Designing a minibinder against a YdhG-like protein

The target is a YdhG-like domain-containing protein from Alphaproteobacteria, and the sequence used here may be one domain of it.

Target sequence: MVQSKTSSVDEWLDGLAASDQPLFERLRAVCREELAGWDERMQWGMPGYGPPGRDNAVSFNRQKRHIAFYAGPTAIERFQDRLANLDCGKGCVRYRRADEVDFAVVRAMLRDIHARGGPMC

The site is made mostly of loops and strands. It includes the target's W44 to M46, the stretch from Q63 to P73, and several residues between K90 and R96. The binder is a helical protein of 86 residues, whose starting form cannot be placed on the target with confidence.

Starting binder: MKKERLAKKMEKFFDAFEEVDEGKLSVPEYIVKDALEEIIELIADGEEDAEEAIEALKEFFSKYSGASAEDIIKIVRILKEAFENQ

Backbone model:
């Protein structure tokens, strides 16, 4: 018996625990909509999006204790007022639960990243 | 108490991490720091021992294109020393 290895975002989503799948499917859908024209691919062990032929500028993952949205330091700084009640690293938002994800803020961040051509750092 | 100890361990790890030559890492620094913070929290809670945390970190970095083995070894050494000094 031969098992397929995860090599695409589709396969990554299929391998998630069932409790995580609705959130990450929605996050993928929102990213695909707001980052139109960018490439979707696996990079650094996680799904992400970047300008054609370039490194991913947006990524997300299931970490053991949190849902990670990696938007880069510029986006986190620019949106700090709208992220004030969340646990943020320098380039990421950490959500403890799926219901902490405010997709209006996520969409606004994605539009900003898309317009600037990526986090650049 | 655990939170205070974790905060001190995180500062130690991030201070030591800044001494790694970041110009050789292809992975964005903020992704590396988030992954290290997660591993430090697991160690502080006692859910993983140092060897398991080091292997998890090696597996984490082996999935990233462009990360050099030398950079991974430096980070693993820093984490191992920090864990041994807790």
């Amino acid at each position: 018996m031969v098992q397929s290895k995860t090599s695409s975002v589709d396969e990554w989503l299929d391998g998630l625990a069932a409790s995580d799948q609705p959130l990450f499917e929605r996050l993928r859908a929102v990213c695909r909509e707001e980052l139109a024209g960018w490439d979707e691919r696996m990079q650094w062990g996680m799904p992400g999006y970047g300008p054609p032929g370039r490194d991913n500028a947006v990524s997300f993952n299931r970490q053991k204790r949190h849902i990670a949205f990696y938007a880069g330091p510029t986006a986190i700084e620019r949106f700090q007022d709208r992220l004030a009640n969340l646990d943020c690293g320098k380039g990421c938002v950490r959500y403890r639960r799926a219901d902490e994800v405010d997709f209006a803020v996520v969409r606004a961040m994605l539009r900003d990243i898309h317009a600037r051509g990526g986090p650049m750092c | 108490m655990k939170k205070e100890r974790l905060a001190k361990k995180m500062e130690k790890f991030f201070d030591a991490f800044e001494e790694v030559d970041e110009g050789k890492l292809s992975v964005p620094e903020y992704i590396v720091k988030d992954a290290l913070e997660e591993i430090i929290e697991l160690i502080a809670d006692g859910e993983e021992d140092a060897e398991e945390a080091i292997e998890a970190l090696k597996e984490f970095f082996s999935k990233y294109s462009g990360a050099s083995a030398e950079d991974i070894i430096k980070i693993v050494r820093i984490l191992k020393e920090a864990f041994e000094n807790q």

Every structure and binding effect described here is a computed prediction, not a measurement. Each candidate makes one or more replacements in the best binder so far, called the reference, and is compared with it.

1. After D45N, does the binder bind the target more or less avidly? Apparently neither; predicted binding looks unchanged. The replacement removes a negative charge from the binder's second helix while keeping a side chain of similar size. Neither version settles into a dependable pose, so there are no contacts to compare. The starting design remains the reference.

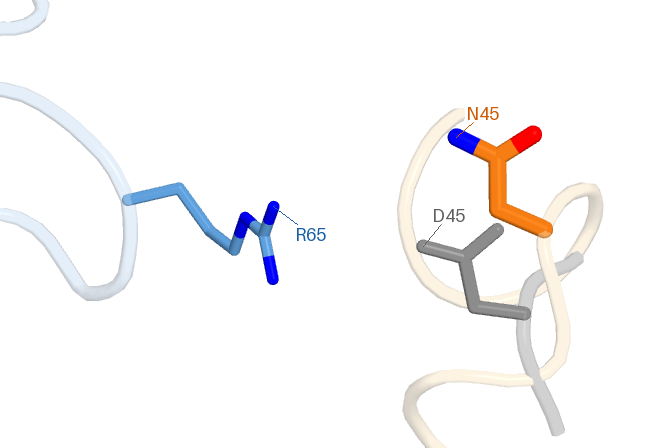
D45N is shown near the target's R65, with the old side chain gray, the new one orange and target residues blue, as in all the close-ups. Only one of the repeated predictions is pictured each time, with dashes for its possible hydrogen bonds; some don't hold up in repeat predictions, and the text doesn't count them.

2. Evaluate the effect of I73L on the binder's affinity for the target. Predicted affinity increases. The binder now adopts a credible pose, yet its L73, in the fourth helix, makes no lasting contact with the target. Leucine suits helices better than the β-branched isoleucine does, so the benefit may come through the binder's own fold; the contacts do not explain it. This candidate becomes the reference.

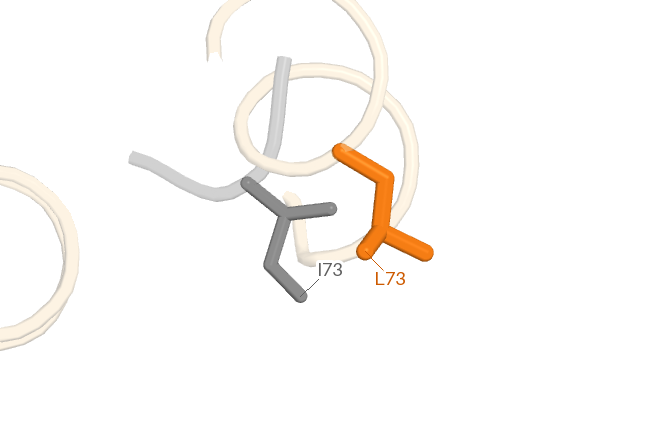
I73L is shown with no target residue close enough to be drawn.

3. How would D34Y/F60S/Y64V change the binder's engagement with the target? It greatly weakens predicted engagement, and the pose becomes uncertain. In the reference, the binder's D34, in the second helix, hydrogen-bonds to the target's H66 and Y70, lies against C92 and forms a salt bridge with R94. In the third helix, the binder's F60 rests on the target's M1 and Q3, and its Y64 on the target's W44. The candidate gives up a well-connected charge and both of these rings at once, so the blame cannot be apportioned.

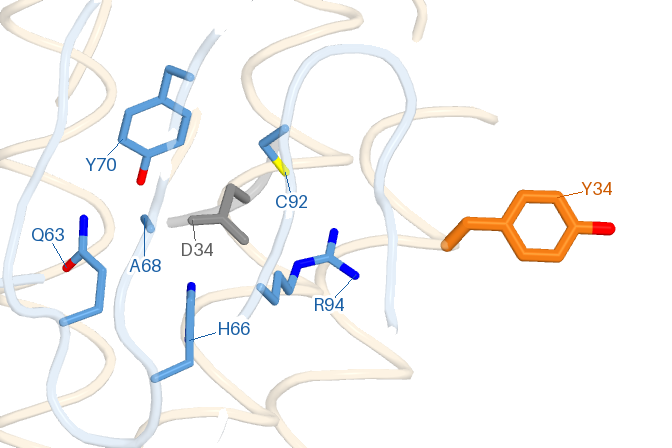
D34Y, laid onto the earlier design's pose, is shown with the target's Q63, H66, A68, Y70, C92 and R94.

4. Gain, loss or no change from D45E/L57R/E59R? A large predicted loss, with no reliable pose left. In the reference, the binder's D45 pairs with the target's R65, its L57 touches the target's M1, and its E59 has no regular partner. Glutamate keeps the charge at position 45 but lengthens its reach. The two arginines make the third helix more positive, which plausibly suits a site rich in lysine and arginine poorly, although no replacement is tested separately.

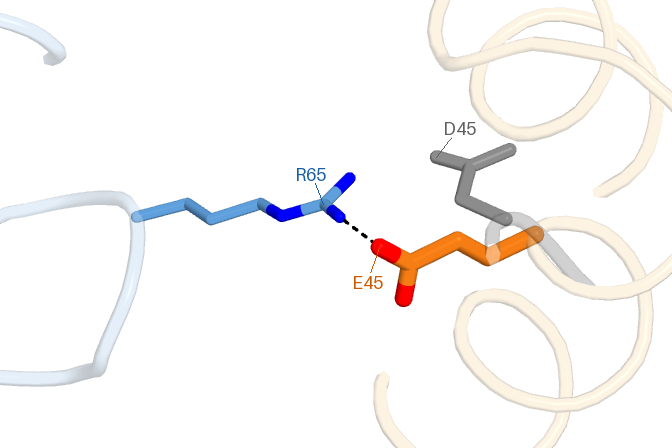
D45E is shown beside the target's R65.

5. Does E37F/L42Y/F60L make this a better binder? No, it is predicted to be a much worse one, and it cannot be positioned with confidence. The binder's E37, in the second helix, forms a salt bridge with the target's R94 that phenylalanine cannot make. Tyrosine adds bulk where the binder's L42 fits against the target's K64 and R65, and F60L removes the ring beside the target's M1 and Q3. Any of these could contribute.

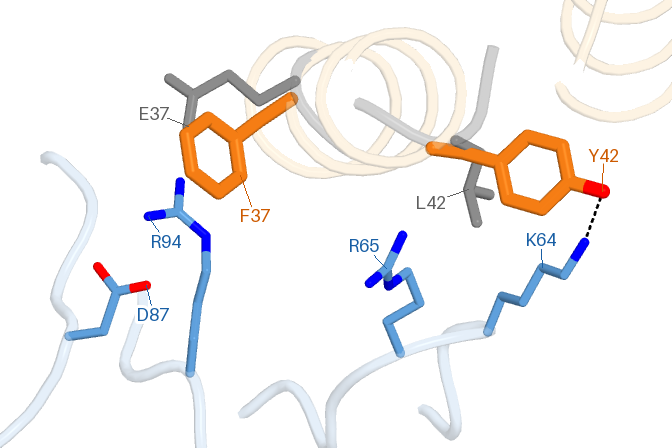
L42Y and E37F are shown with the target's K64, R65, D87 and R94.

6. Is the P28R candidate better than, worse than or the same as the reference at binding the target? Worse, by prediction. The binder's P28 lies in the loop leading into the second helix, against the target's W44. Arginine still touches that tryptophan, but the pose shifts. The binder's V27 reaches the target's A57, its Y30 leaves the target's Y70 and G72 for K90, and its E38 loses a hydrogen bond to the target's H66. Proline's rigid backbone may be what keeps this end of the helix aligned.

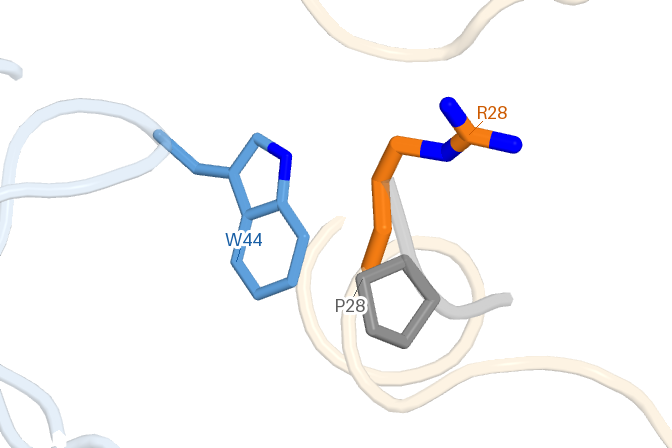
P28R is shown beside the target's W44.

7. After L42M, does the binder bind more or less avidly? Less avidly, the prediction suggests. The binder's L42 lies against the target's K64 and R65, whose long carbon chains offer a nonpolar surface beneath their charged tips. Methionine keeps only the contact with K64. Losing R65 may account for the decline, though a side chain this flexible could settle differently in other surroundings.

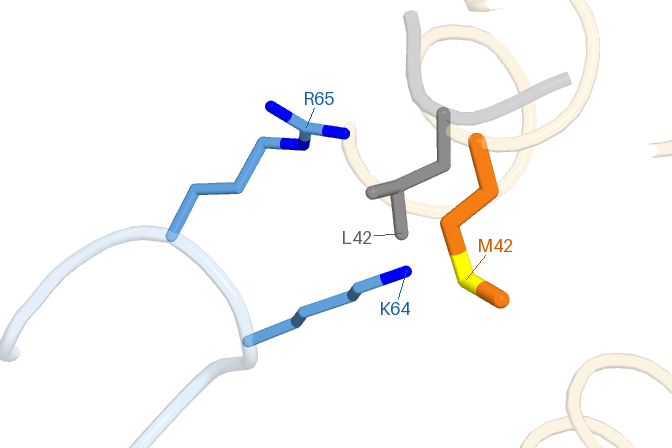
L42M is shown with the target's K64 and R65.

8. Evaluate the effect of L42M/S65A/E70S on affinity. There is no discernible effect on predicted affinity. This time the binder's M42 touches both K64 and R65 of the target, as leucine does. The binder's positions 65, in a loop, and 70, in the fourth helix, stay clear of the target before and after. Methionine thus appears adequate when it reaches both partners, though the contacts do not reveal why it does so here. The reference still carries only I73L.

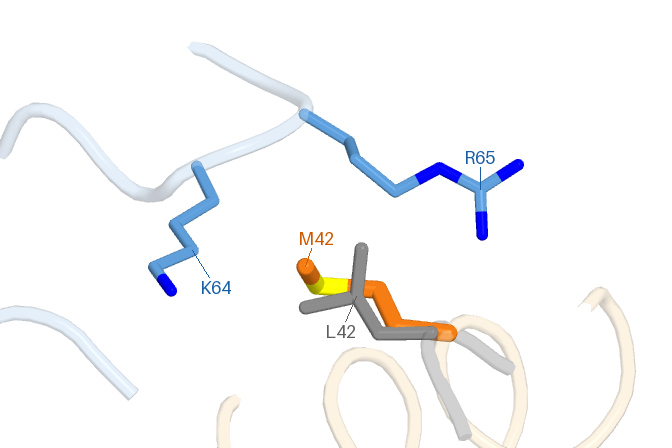
L42M is shown between the binder and the target's K64 and R65.

9. How would E47D change engagement with the target? It greatly strengthens predicted engagement. The binder's position 47, in the loop after the second helix, forms a salt bridge with the target's R65 as either acid. Elsewhere, the binder's E29 gains a salt bridge to the target's K90, and its F60 reaches the target's W44. There are costs too: the binder's E48 and E38 lose the target's K64 and Q63 respectively, and its E41 nears the like-charged D87 of the target. The shorter acid may hold R65 in a way that seats the whole binder better. E47D joins the reference.

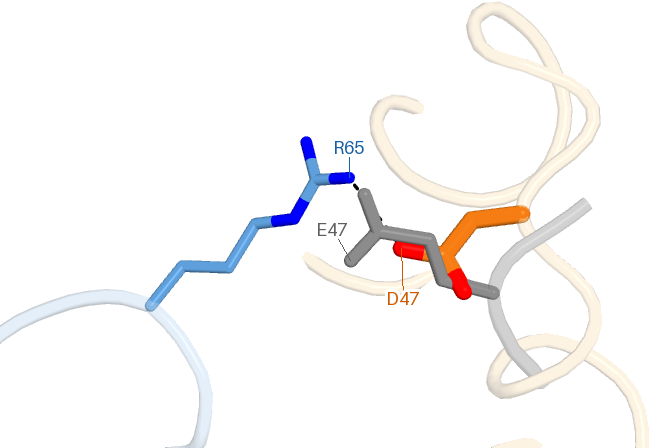
E47D is shown beside the target's R65.

10. Gain, loss or no change from L42M on this reference? No change is predicted. The binder's L42 now touches only the target's R65, and methionine adds K64 to that. The wider reach brings no evident benefit, a reminder that an added contact need not improve a design. Leucine stays in the reference.

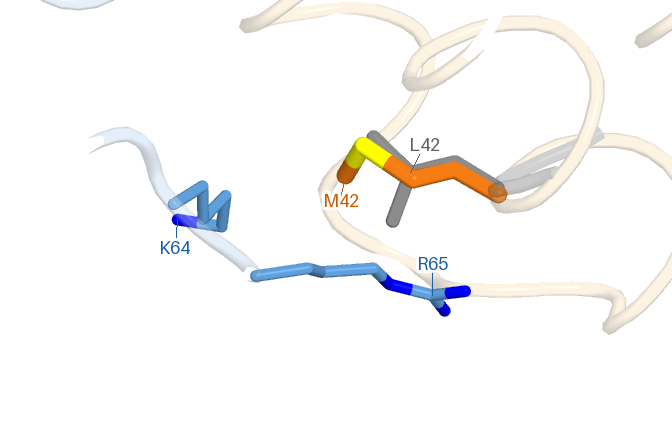
L42M is shown next to the target's K64 and R65.

11. Does V27L make this a better binder? No, the prediction is for a far worse one. The binder's V27 sits in the loop beside P28 and leans on the target's W44. With leucine, no trustworthy pose is found. The replacement is chemically mild, so the loop may be sensitive to side-chain shape in this particular sequence, but there are no new contacts with which to check that idea.

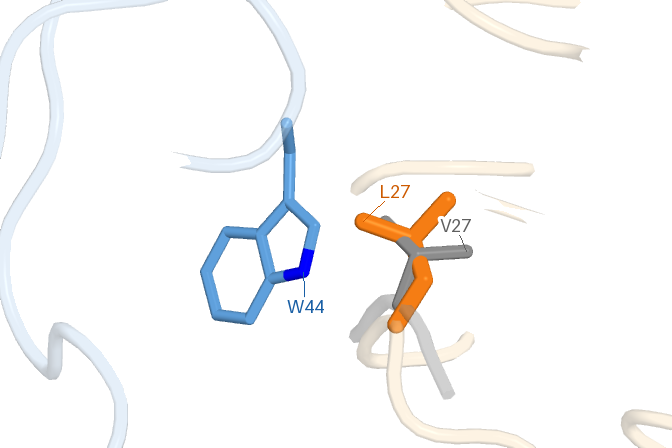
V27L is shown beside the target's W44.

12. Is F13V/V27L/L42M better than, worse than or the same as the reference? Better, according to the prediction. The binder's L27 now rests on the target's W44, its M42 spans the target's K64 and R65, and its D34 adds close contact with the target's R94. Position 13, in the binder's first helix, does not engage the target with either side chain. On this reference V27L alone is very harmful and L42M alone is neutral, so the outcome depends on the combination. Perhaps the smaller V13 makes room for leucine within the binder. All three replacements are carried forward.

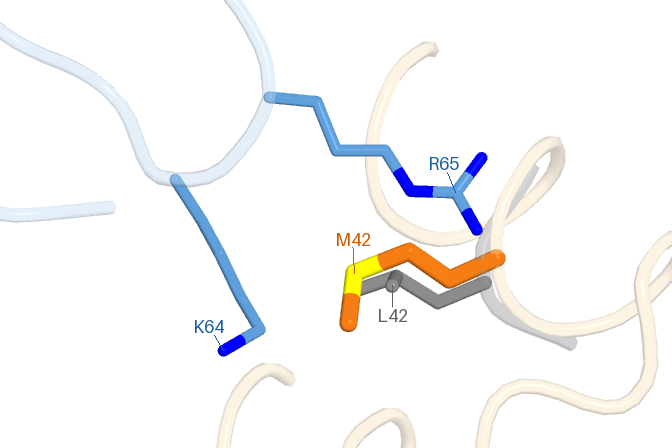
L42M is shown alongside the target's K64 and R65.

13. After P28L, does the binder bind more or less avidly? Less avidly, it seems from the model. Leucine keeps the contact with the target's W44, and the binder's L27 spreads onto the target's A57, V58 and S59. However, the binder's E29 loses its salt bridge to the target's K90, and its Y30 again leaves the target's Y70 and G72. A charged and a nonpolar substitute thus cause similar trouble, which supports the inference that proline matters for its backbone shape.

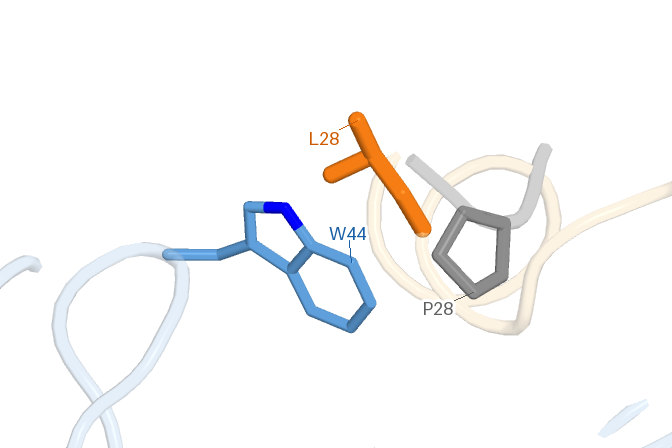
P28L is shown beside the target's W44.

14. Evaluate the effect of P28I/E38F/M42L on affinity. Predicted affinity falls sharply. The binder's I28 still meets the target's W44, but its neighbors rearrange as they do with P28L. In the reference, the binder's E38 lies along the target's K64, R65 and H66, hydrogen-bonding to the R65 backbone and to H66. Phenylalanine cannot make those bonds and touches only R65, which the binder's L42 merely grazes. Both ends of the second helix are disturbed, so no single replacement can be blamed.

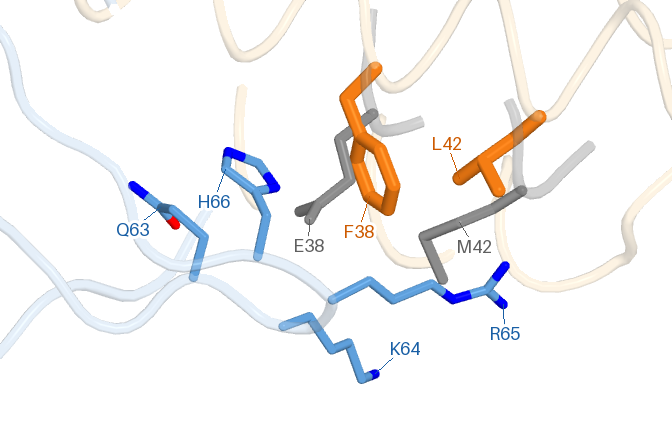
E38F and M42L are shown with the target's Q63, K64, R65 and H66.

15. How would F60S change engagement with the target? It weakens predicted engagement. The binder's F60 covers the target's M1, Q3 and W44, whereas the small, polar serine keeps none of these contacts. Made alone, this replacement suggests that the ring contributes useful nonpolar surface. It may also explain part of the loss in candidate 3, although that candidate has a different reference.

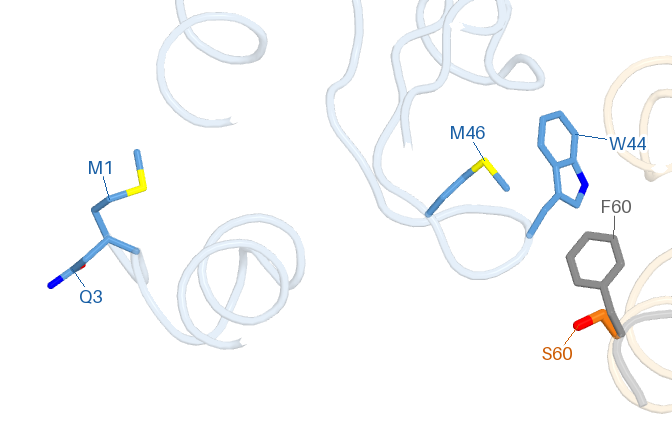
F60S is shown with the target's M1, Q3, W44 and M46.

16. Gain, loss or no change from D34Q? A heavy predicted loss, leaving the pose undetermined. The binder's D34 fits among the target's H66, Y70, C92 and R94, combining hydrogen bonds with a salt bridge. Glutamine can still hydrogen-bond, but it is longer and uncharged. Together with candidate 3, this suggests that the spot calls for a short acid, though charge and length are not tested apart.

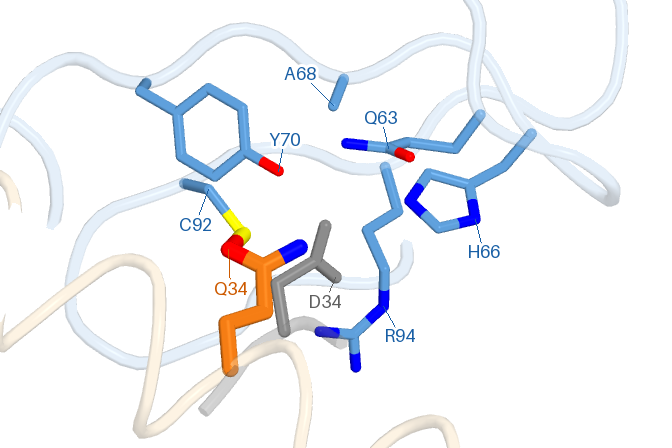
D34Q is shown with the target's Q63, H66, A68, Y70, C92 and R94.

17. Does L27F/K33S/E38D make this a better binder? No, a much worse one is predicted. The binder's F27 stays on the target's W44, and S33 removes a positive charge close to the target's K90, which ought to relieve repulsion. The binder's D38 still touches the target's R65 and H66 but loses glutamate's hydrogen bonds, probably because it is too short. The binder's E52 gains a salt bridge with the target's K64, while its E41 and Y64 lose the target's R96 and G45 respectively. E38D is a plausible culprit, but it is not isolated.

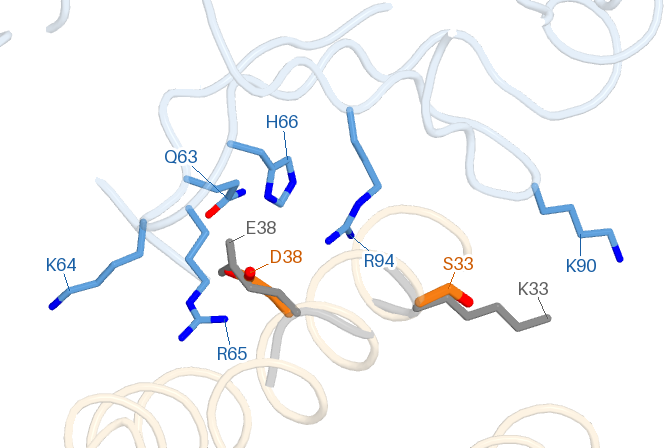
E38D and K33S are shown with the target's Q63, K64, R65, H66, K90 and R94.

18. Is Y30R/K33F/A35V better than, worse than or the same as the reference? Far worse, by prediction. All three positions lie in the binder's second helix. Its Y30 nestles against the target's Y70, G72, P73 and G91; arginine loses Y70 and brings a positive side chain up to the target's K90. The binder's F33 also touches K90, while V35 keeps alanine's contact with the target's M1. K90 trades its salt bridge with the binder's E29 for one with E22. The lost ring and the rearrangement around K90 may both contribute.

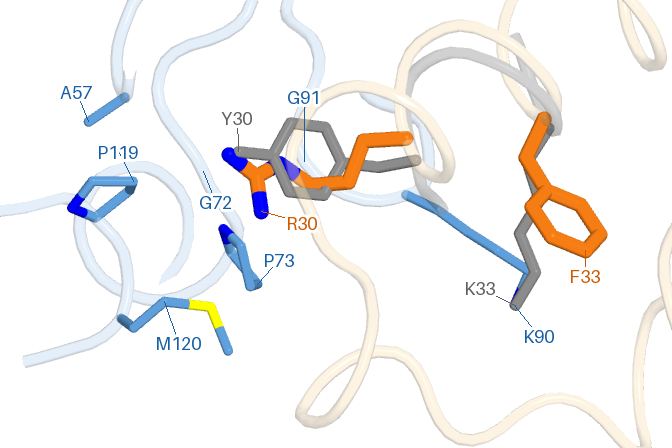
Y30R and K33F are shown with target residues including G72, P73, K90 and G91.

19. After L6V/A35M/A56D, does the binder bind more or less avidly? More avidly, the model indicates. The binder's A56, in the third helix, makes a backbone hydrogen bond to the target's Q3; aspartate instead lies against the target's K64 and forms a salt bridge with it. The binder's A53 also meets K64, while its D49 lets go of that lysine and its Y64 loses a hydrogen bond to the target's G45 backbone. The binder's M35 only brushes the target's Q63, and position 6 stays out of the interface. The new pairing with K64 is an appealing explanation, though untested alone. All three replacements are kept.

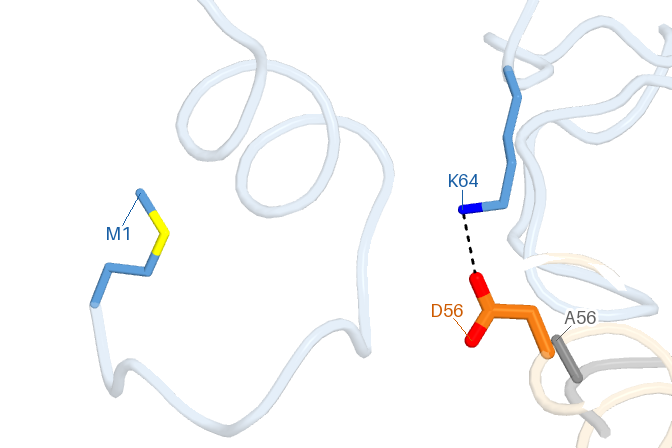
A56D is shown with the target's M1 and K64.

Candidate 19 is the best design overall, with a confidently modelled interface and far better predicted binding than the start. It carries L6V/F13V/V27L/A35M/L42M/E47D/A56D/I73L.

Final binder: MKKERVAKKMEKVFDAFEEVDEGKLSLPEYIVKDMLEEIIEMIADGDEDAEEAIEDLKEFFSKYSGASAEDILKIVRILKEAFENQ

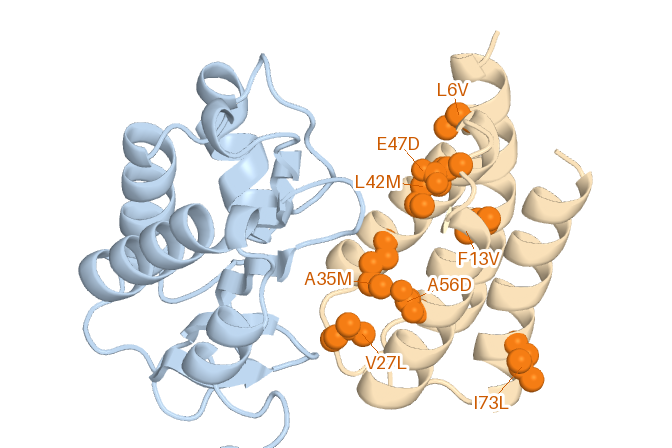
The whole final complex is shown with the target pale blue, the binder pale orange and the side chains that differ from the start as orange spheres.

The predictions favor a binder that meets this target's basic residues with well-placed acids. The binder's D34, facing the target's H66, Y70 and R94, has the clearest support. Its E38 appears to need glutamate's length to hydrogen-bond with the target's K64 to H66 loop, whereas the shorter aspartate is preferred at position 47, beside the target's R65. The binder's E29, E37, D45 and D56 complete the pattern, pairing with the target's K90, R94, R65 and K64 respectively, though their individual value is less certain.

The predictions also favor nonpolar cover for the target's W44, supplied by the binder's L27, P28, I31, F60 and Y64, along with a tyrosine at binder position 30 against the target's Y70 and P73. Leucine or methionine can serve at binder position 42, and both that choice and L27 depend on the surrounding sequence. They argue against replacing the binder's P28, swapping its D34 for a longer neutral residue or shrinking its F60 to serine. More tentatively, they discourage altering its E38 or adding arginines to its interface helices.